Q: What is the target?

A: It is the protein component of ribonuclease P from Winkia. The site combines a helical surface with neighbouring strands and loop residues, and the binder is a nanobody.

Q: Here are the sequences, each numbered sequentially rather than by an antibody scheme.

Target: MVDPADFTTAIKGVRGATKQMVVHMSDQSDTSTLVGFIVPKKVFPHAVDRNLVKRRLRHLMASRLEQIEGRKVAIRVLPGIRGVSFHALEESLDLAIVKACKKVGQQ

Starting nanobody: QLQLQESGPGLVKPSETLSLTCTVSGGSITSPNDFWGWIRQPPGKGLEWIGHISYSGIAYYNPSLENRVTISVDTSKNQFSLKLSSVTAADTAVYYCARYKRDIELGTLRLVRGQGTLVTVSS

A model of the two together, with the target as the first chain:
């Protein structure tokens, strides 16, 4: 299950941003690790495109959940994500995670 | 509640194969939206993803380990396993089995892991 409160907790935390996305990360540790994806209609008006980018990000996060251990994370796509290759998406995600993780460590 | 329990030898000699089993109880390993995997934490370091597998046998591995690692599923025993060959002292770590739970409707991904078991690679 994803509780709306889980998204709120992540969004209220720290942020790591690139041109392609914002990684929101809760600032308190928990016993569970959760990631969700926010793909706004204003960035992708068609459902097929929203589902595709969500699937790509979910696939990438399946091998990266240990990097966000104990955090509630929400990944919001930005317009800069349009038309990027899978490799560019992967690089952007890794950078956004590193940026968010650094900010958690500075609290 | 679904529970994960690691089992296997705590001491492995260099060059041998590290072998661990994860027993799933309180739920079924055959859930189509789940992946089953392994992560590890070397002493004083962060967590490292090793790999994960669907119940049907589709596996993904960390590229840094893929030539030495095999993850397998035994649906009849509700278990999955890790084999890591040619181990060195660098493979000493706490090893966790894990469930990667996907919610199809909401599209979220949740990590649930076991308690972990220390495996020491030493002569």
């Amino acid at each position: 299950m994803v509780d709306p409160a889980d998204f709120t907790t992540a969004i209220k935390g720290v942020r790591g941003a690139t041109k392609q996305m914002v990684v929101h990360m809760s600032d308190q540790s928990d016993t569970s690790t959760l990631v969700g994806f926010i793909v706004p209609k204003k960035v992708f008006p068609h459902a097929v495109d929203r589902n595709l980018v969500k699937r790509r990000l979910r696939h990438l996060m399946a091998s990266r959940l240990e990097q966000i251990e104990g955090r509630k994370v929400a990944i919001r796509v930005l317009p800069g994500i349009r038309g990027v290759s899978f490799h560019a998406l992967e690089e952007s995600l890794d950078l956004a995670i590193v940026k968010a993780c650094k900010k958690v460590g500075q609290q | 509640q679904l529970q994960l329990q690691e089992s296997g030898p705590g001491l492995v000699k260099p060059s041998e194969t590290l072998s661990l089993t994860c027993t799933v109880s309180g739920g079924s390993i055959t859930s189509p939206n789940d992946f089953w995997g392994w992560i590890r934490q070397p002493p004083g370091k962060g967590l490292e993803w090793i790999g994960h597998i669907s119940y049907s046998g589709i596996a993904y591995y960390n590229p840094s380990l893929e030539n030495r690692v095999t993850i397998s599923v035994d649906t009849s025993k509700n278990q999955f396993s890790l084999k890591l060959s040619s181990v060195t002292a660098a493979d000493t770590a706490v090893y966790y089995c894990a469930r990667y739970k996907r919610d199809i409707e909401l599209g979220t991904l949740r990590l649930v892991r076991g308690q972990g078991t220390l495996v020491t690679v030493s002569s």

How do they fit together?

A: The nanobody's CDR3 pairs backbone to backbone with target T33 and V35, while CDR2 and framework residues rest against the target helix around A62. These structures and all effects on binding are computed predictions, not laboratory measurements.

Q: What does T108D do in the nanobody's CDR3?

A: Predicted affinity decreases sharply. T108 lies against target V2 and G36, and the mutant has no reliable binding pose. A charged carboxylate probably suits this largely nonpolar patch poorly. The start remains the running best.

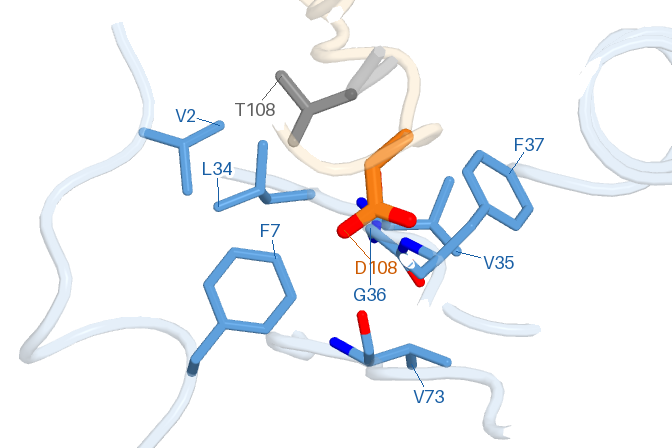
T108D overlaid on the earlier pose near target V2, L34 and G36, with the old side chain gray, the new one orange and target residues blue. The close-ups each come from a single predicted structure, whose polar contacts are dashed; some don't hold up in repeat predictions, and the text doesn't count them.

Q: What about L106Y+R110F in the same loop?

A: The pair is predicted to be strongly deleterious and is dropped. L106 touches target V2, while R110 hydrogen bonds to target S32 and leans on L34. With aromatic rings at both positions, the nanobody cannot be placed with confidence, and neither substitution can be blamed alone.

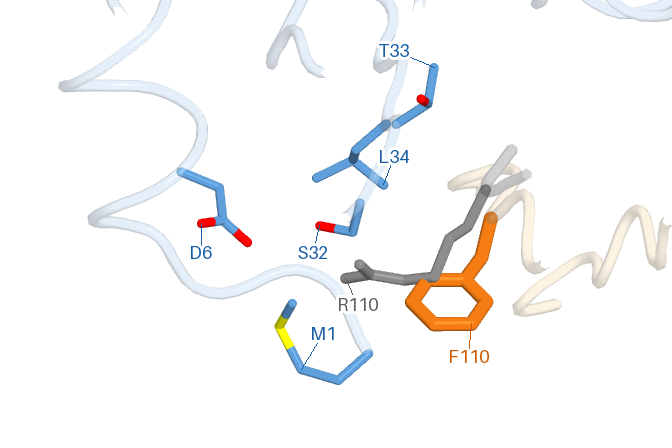
R110F overlaid on the earlier pose beside target S32, T33 and L34.

Q: How does L111F, further along CDR3, fare?

A: Predicted affinity increases, making this the running best. Phenylalanine keeps leucine's backbone hydrogen bond with target T33 and its packing against T33 and L65, and also reaches E66 and E69. The larger ring seems to fill the space between strand and helix better. Nearby, binder T108 gains contact with target V35 and binder L109 with M61, while framework L47 loses E69.

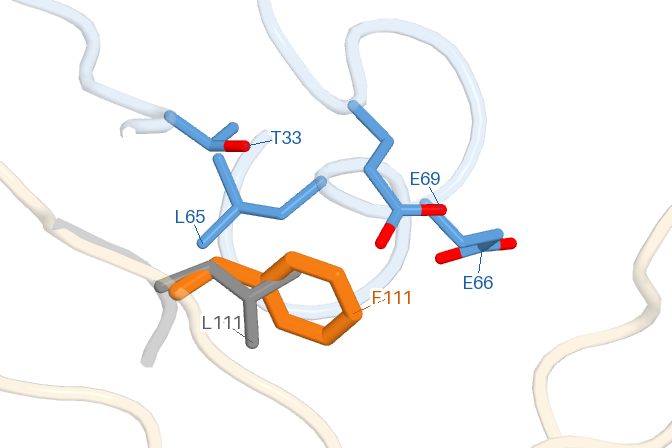
L111F among target T33, L65, E66 and E69.

Q: And F35I+L109W?

A: A large decrease in predicted affinity rules this mutant out. F35, in CDR1, touches target A62. L109, in CDR3, pairs with the backbone of target V35 and nestles among V35, R58, M61, A62 and L65. Tryptophan may be too bulky there, but the mutant's pose is uncertain, and losing the CDR1 ring could also matter.

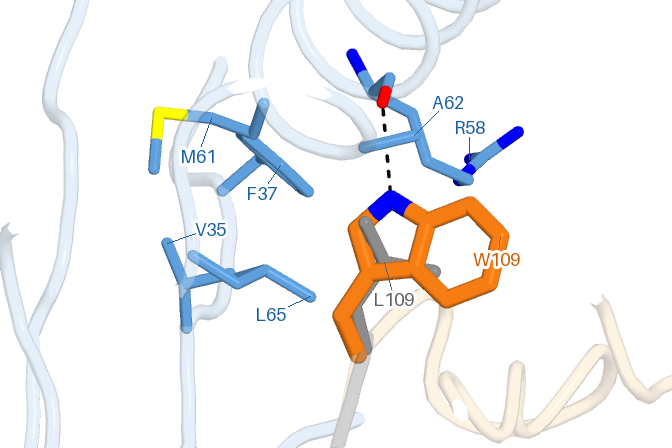
L109W with target V35, R58, M61, A62 and L65.

Q: What happens with Y100R, near the start of CDR3?

A: It is predicted to be highly deleterious, so tyrosine stays. Y100 rests on target L65, and no dependable complex emerges with arginine. A flexible, charged side chain is presumably a poor replacement for a ring covering a leucine.

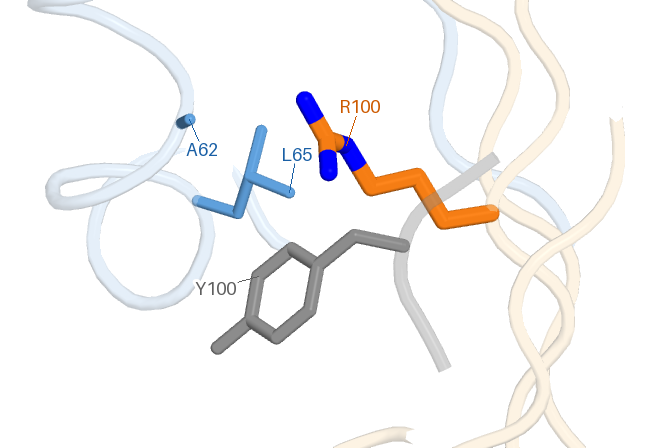
Y100R near target A62 and L65.

Q: And D103T, also in CDR3?

A: Predicted affinity decreases greatly, and aspartate is retained. The contacts do not explain this, since D103 has no consistent partner on the target and the mutant's placement is unclear. Aspartate might help shape the loop.

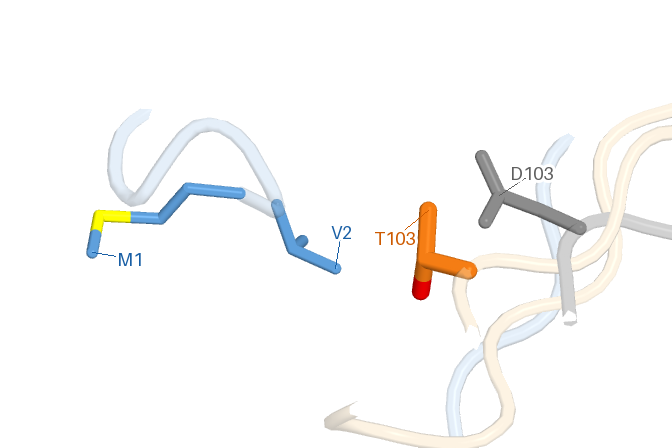
D103T with target M1 and V2.

Q: What does F111N do?

A: This substitution is predicted to be severely deleterious, so the running best stands. F111 lies against target T33, L65, E66 and E69, whereas the mutant finds no convincing pose. Small, polar asparagine probably cannot cover the same surface.

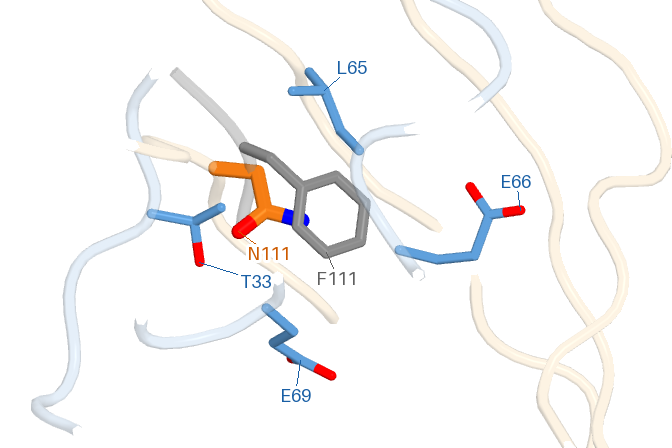
F111N overlaid on the earlier pose among target T33, L65, E66 and E69.

Q: How about R102Y in CDR3?

A: Predicted affinity decreases steeply, so arginine is kept. R102 packs against target R58 despite their shared positive charge. Tyrosine would remove that repulsion, yet leaves the binding pose unresolved. The contacts offer no clear reason, though arginine's packing or its effect on the loop may outweigh the charge penalty.

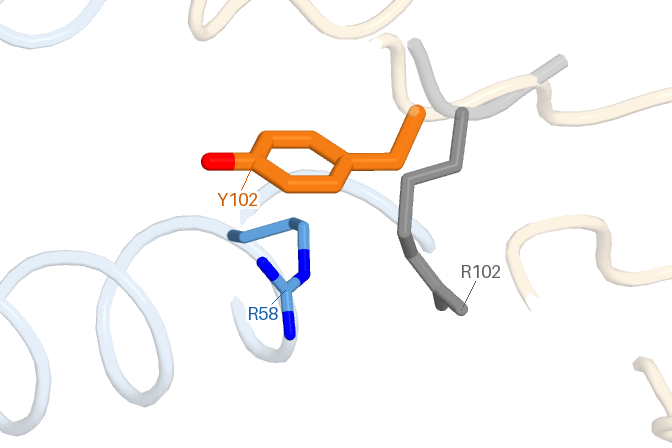
R102Y beside target R58.

Q: What comes of F111Y?

A: It is predicted to be beneficial and joins the running best. Tyrosine preserves the backbone bond to target T33 and the packing on T33 and L65, and adds a hydrogen bond to E69. A hydroxyl is a natural partner for a carboxylate, which plausibly explains the gain, even as binder L109 loses packing with target V35 and binder R113 with E69.

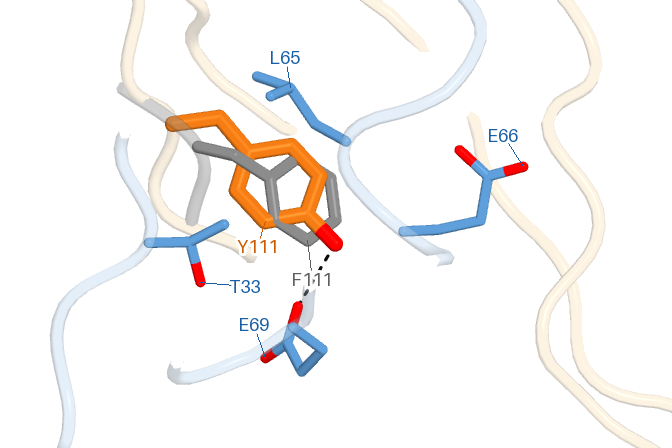
F111Y with target T33, L65, E66 and E69.

Q: And G107S+R110S in CDR3?

A: Together they increase predicted affinity, and both are carried forward. G107 hydrogen bonds through its backbone to target R58. S107 instead pairs with the backbone of target F37, and touches and hydrogen bonds to K54. S110 keeps arginine's contact with target L34, while binder T108 trades V35 for L34. Longer strand pairing may be the reason, but the substitutions' contributions cannot be separated.

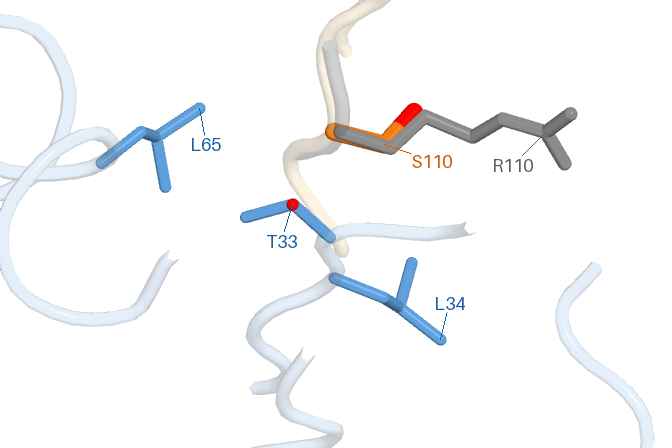
R110S near target T33, L34 and L65.

Q: What about Y60Q+Y111N?

A: This mutant is predicted to be strongly deleterious and is set aside. Y60, in CDR2, lies on target H59, while Y111 spans target T33, L65, E66 and E69. Without these rings there is no trustworthy pose. Asparagine at 111 already fares badly alone, so it may account for much of the loss.

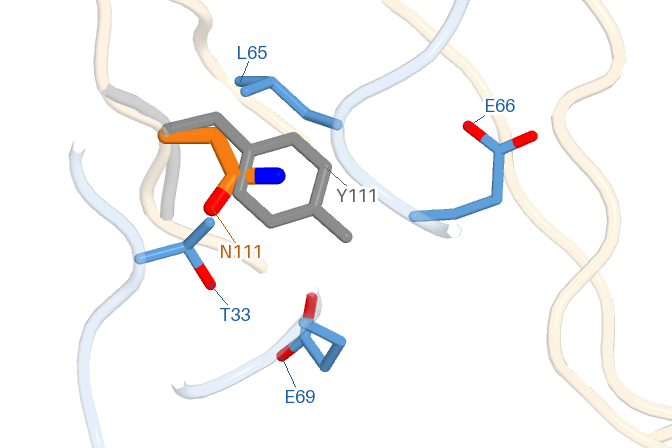
Y111N among target T33, L65, E66 and E69.

Q: What does Y60L do by itself?

A: Predicted affinity decreases, and Y60 stays. Tyrosine sits against target H59, which leucine only grazes. A flat aromatic ring likely meets the histidine better than a shorter, branched side chain does.

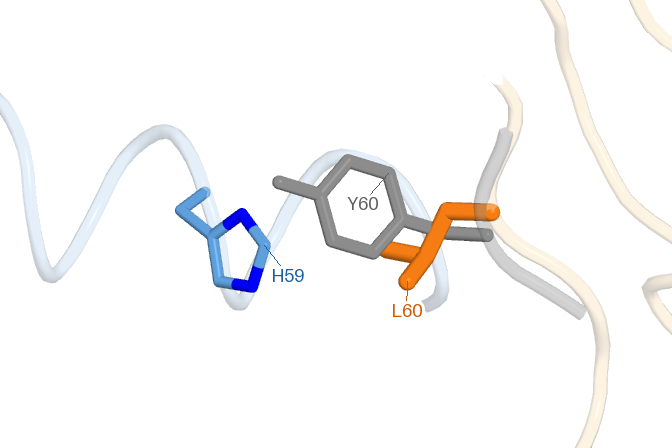
Y60L beside target H59.

Q: How does T108Y compare with the running best?

A: It is predicted to be deleterious and is not adopted. Threonine now fits among target V2, F7, L34 and G36. Tyrosine retains only V2, and binder L106 loses its own contact with V2. The hollow appears too tight for a large ring.

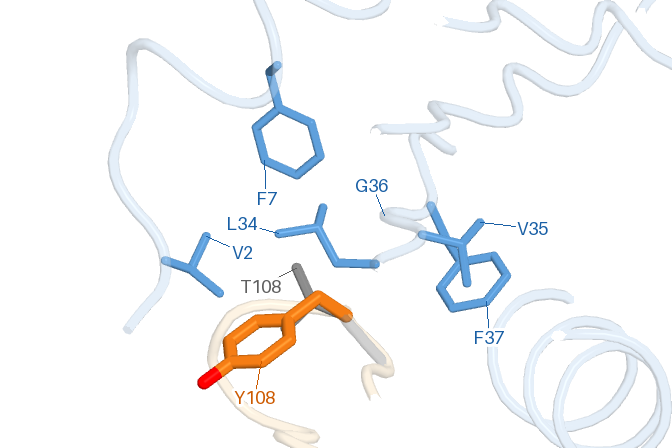
T108Y with target V2, F7, L34 and G36.

Q: And Y111M?

A: Methionine decreases predicted affinity, so tyrosine remains. The backbone bond to target T33 and packing on T33 and L65 survive, but this position loses E66 and E69, including the hydrogen bond. Framework W49 picks up contact with target E66, and framework R113 with E69, apparently without making up the difference.

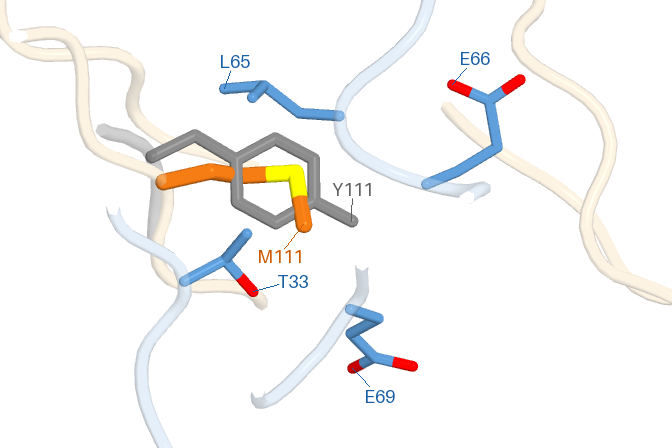
Y111M near target T33, L65, E66 and E69.

Q: What is the effect of S107Y?

A: It is predicted to be roughly neutral, and the running best keeps serine. Tyrosine gives up the hydrogen bonds to target F37 and K54 but lies along N51, K54, R55 and R58. Binder D103 gains a backbone hydrogen bond to target R58, while binder T108 and Y111 lose L34 and E66, respectively. The new contacts seem to offset those lost.

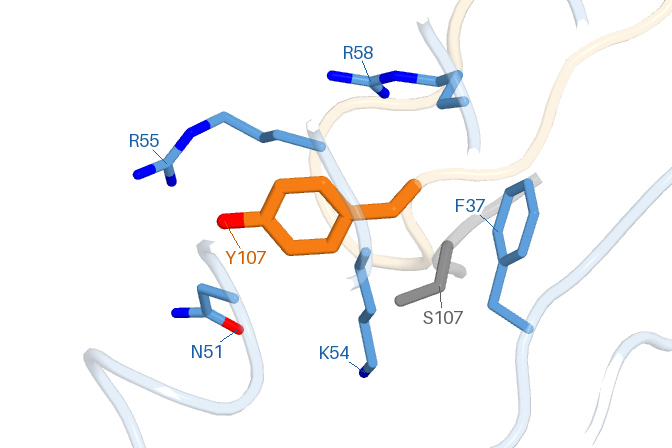
S107Y with target F37, N51, K54, R55 and R58.

Q: What about H52N in CDR2?

A: Predicted affinity is essentially unchanged, so histidine stays. H52 rests against target A62, whereas asparagine hydrogen bonds to that residue's backbone. Binder T108 also gains target M1 and loses L34. A polar bond can apparently stand in for packing here.

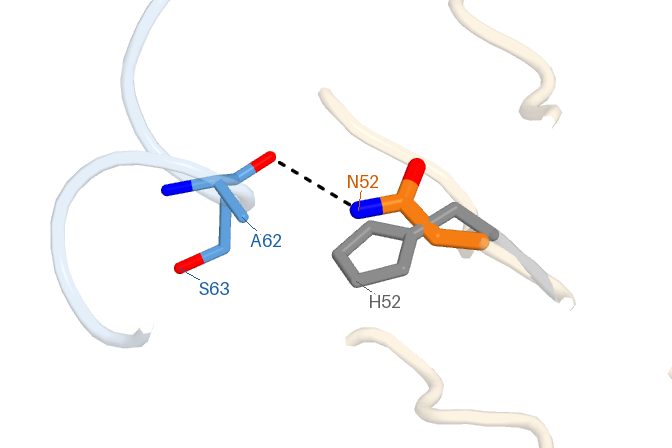
H52N beside target A62 and S63.

Q: Which design is best overall?

A: It is the start with G107S+R110S+L111Y, which has a confidently modelled interface and much higher predicted affinity than the starting nanobody.

Its sequence is: QLQLQESGPGLVKPSETLSLTCTVSGGSITSPNDFWGWIRQPPGKGLEWIGHISYSGIAYYNPSLENRVTISVDTSKNQFSLKLSSVTAADTAVYYCARYKRDIELSTLSYVRGQGTLVTVSS

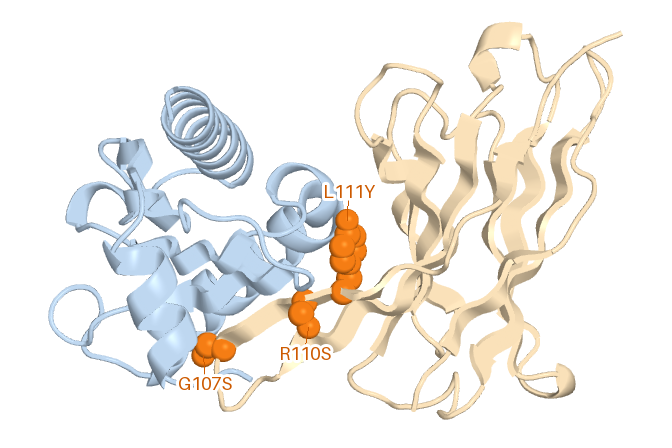
The whole complex, with the target pale blue, the binder pale orange and the side chains of G107S+R110S+L111Y as orange spheres.

Q: What does this target want from a binder?

A: The predictions favor a CDR3 that runs along the target strand, with binder positions 107, 109 and 111 bonded to the backbones of F37, V35 and T33. At 111 they prefer an aromatic ring over target L65, ideally tyrosine reaching E69. Compact, uncharged threonine suits 108, leucine at 109 fits against the helix, and serines at 107 and 110 are favored as a pair. Binder Y60 and Y100 cover target H59 and L65, and binder R102 and D103 are worth keeping although their roles are unclear. There is latitude for tyrosine at 107 or asparagine at 52.

The predictions disfavor aspartate or a bulky ring at 108, asparagine or methionine in place of the ring at 111, leucine at 60 and arginine at 100. They also argue against F35I+L109W and L106Y+R110F, though only as pairs.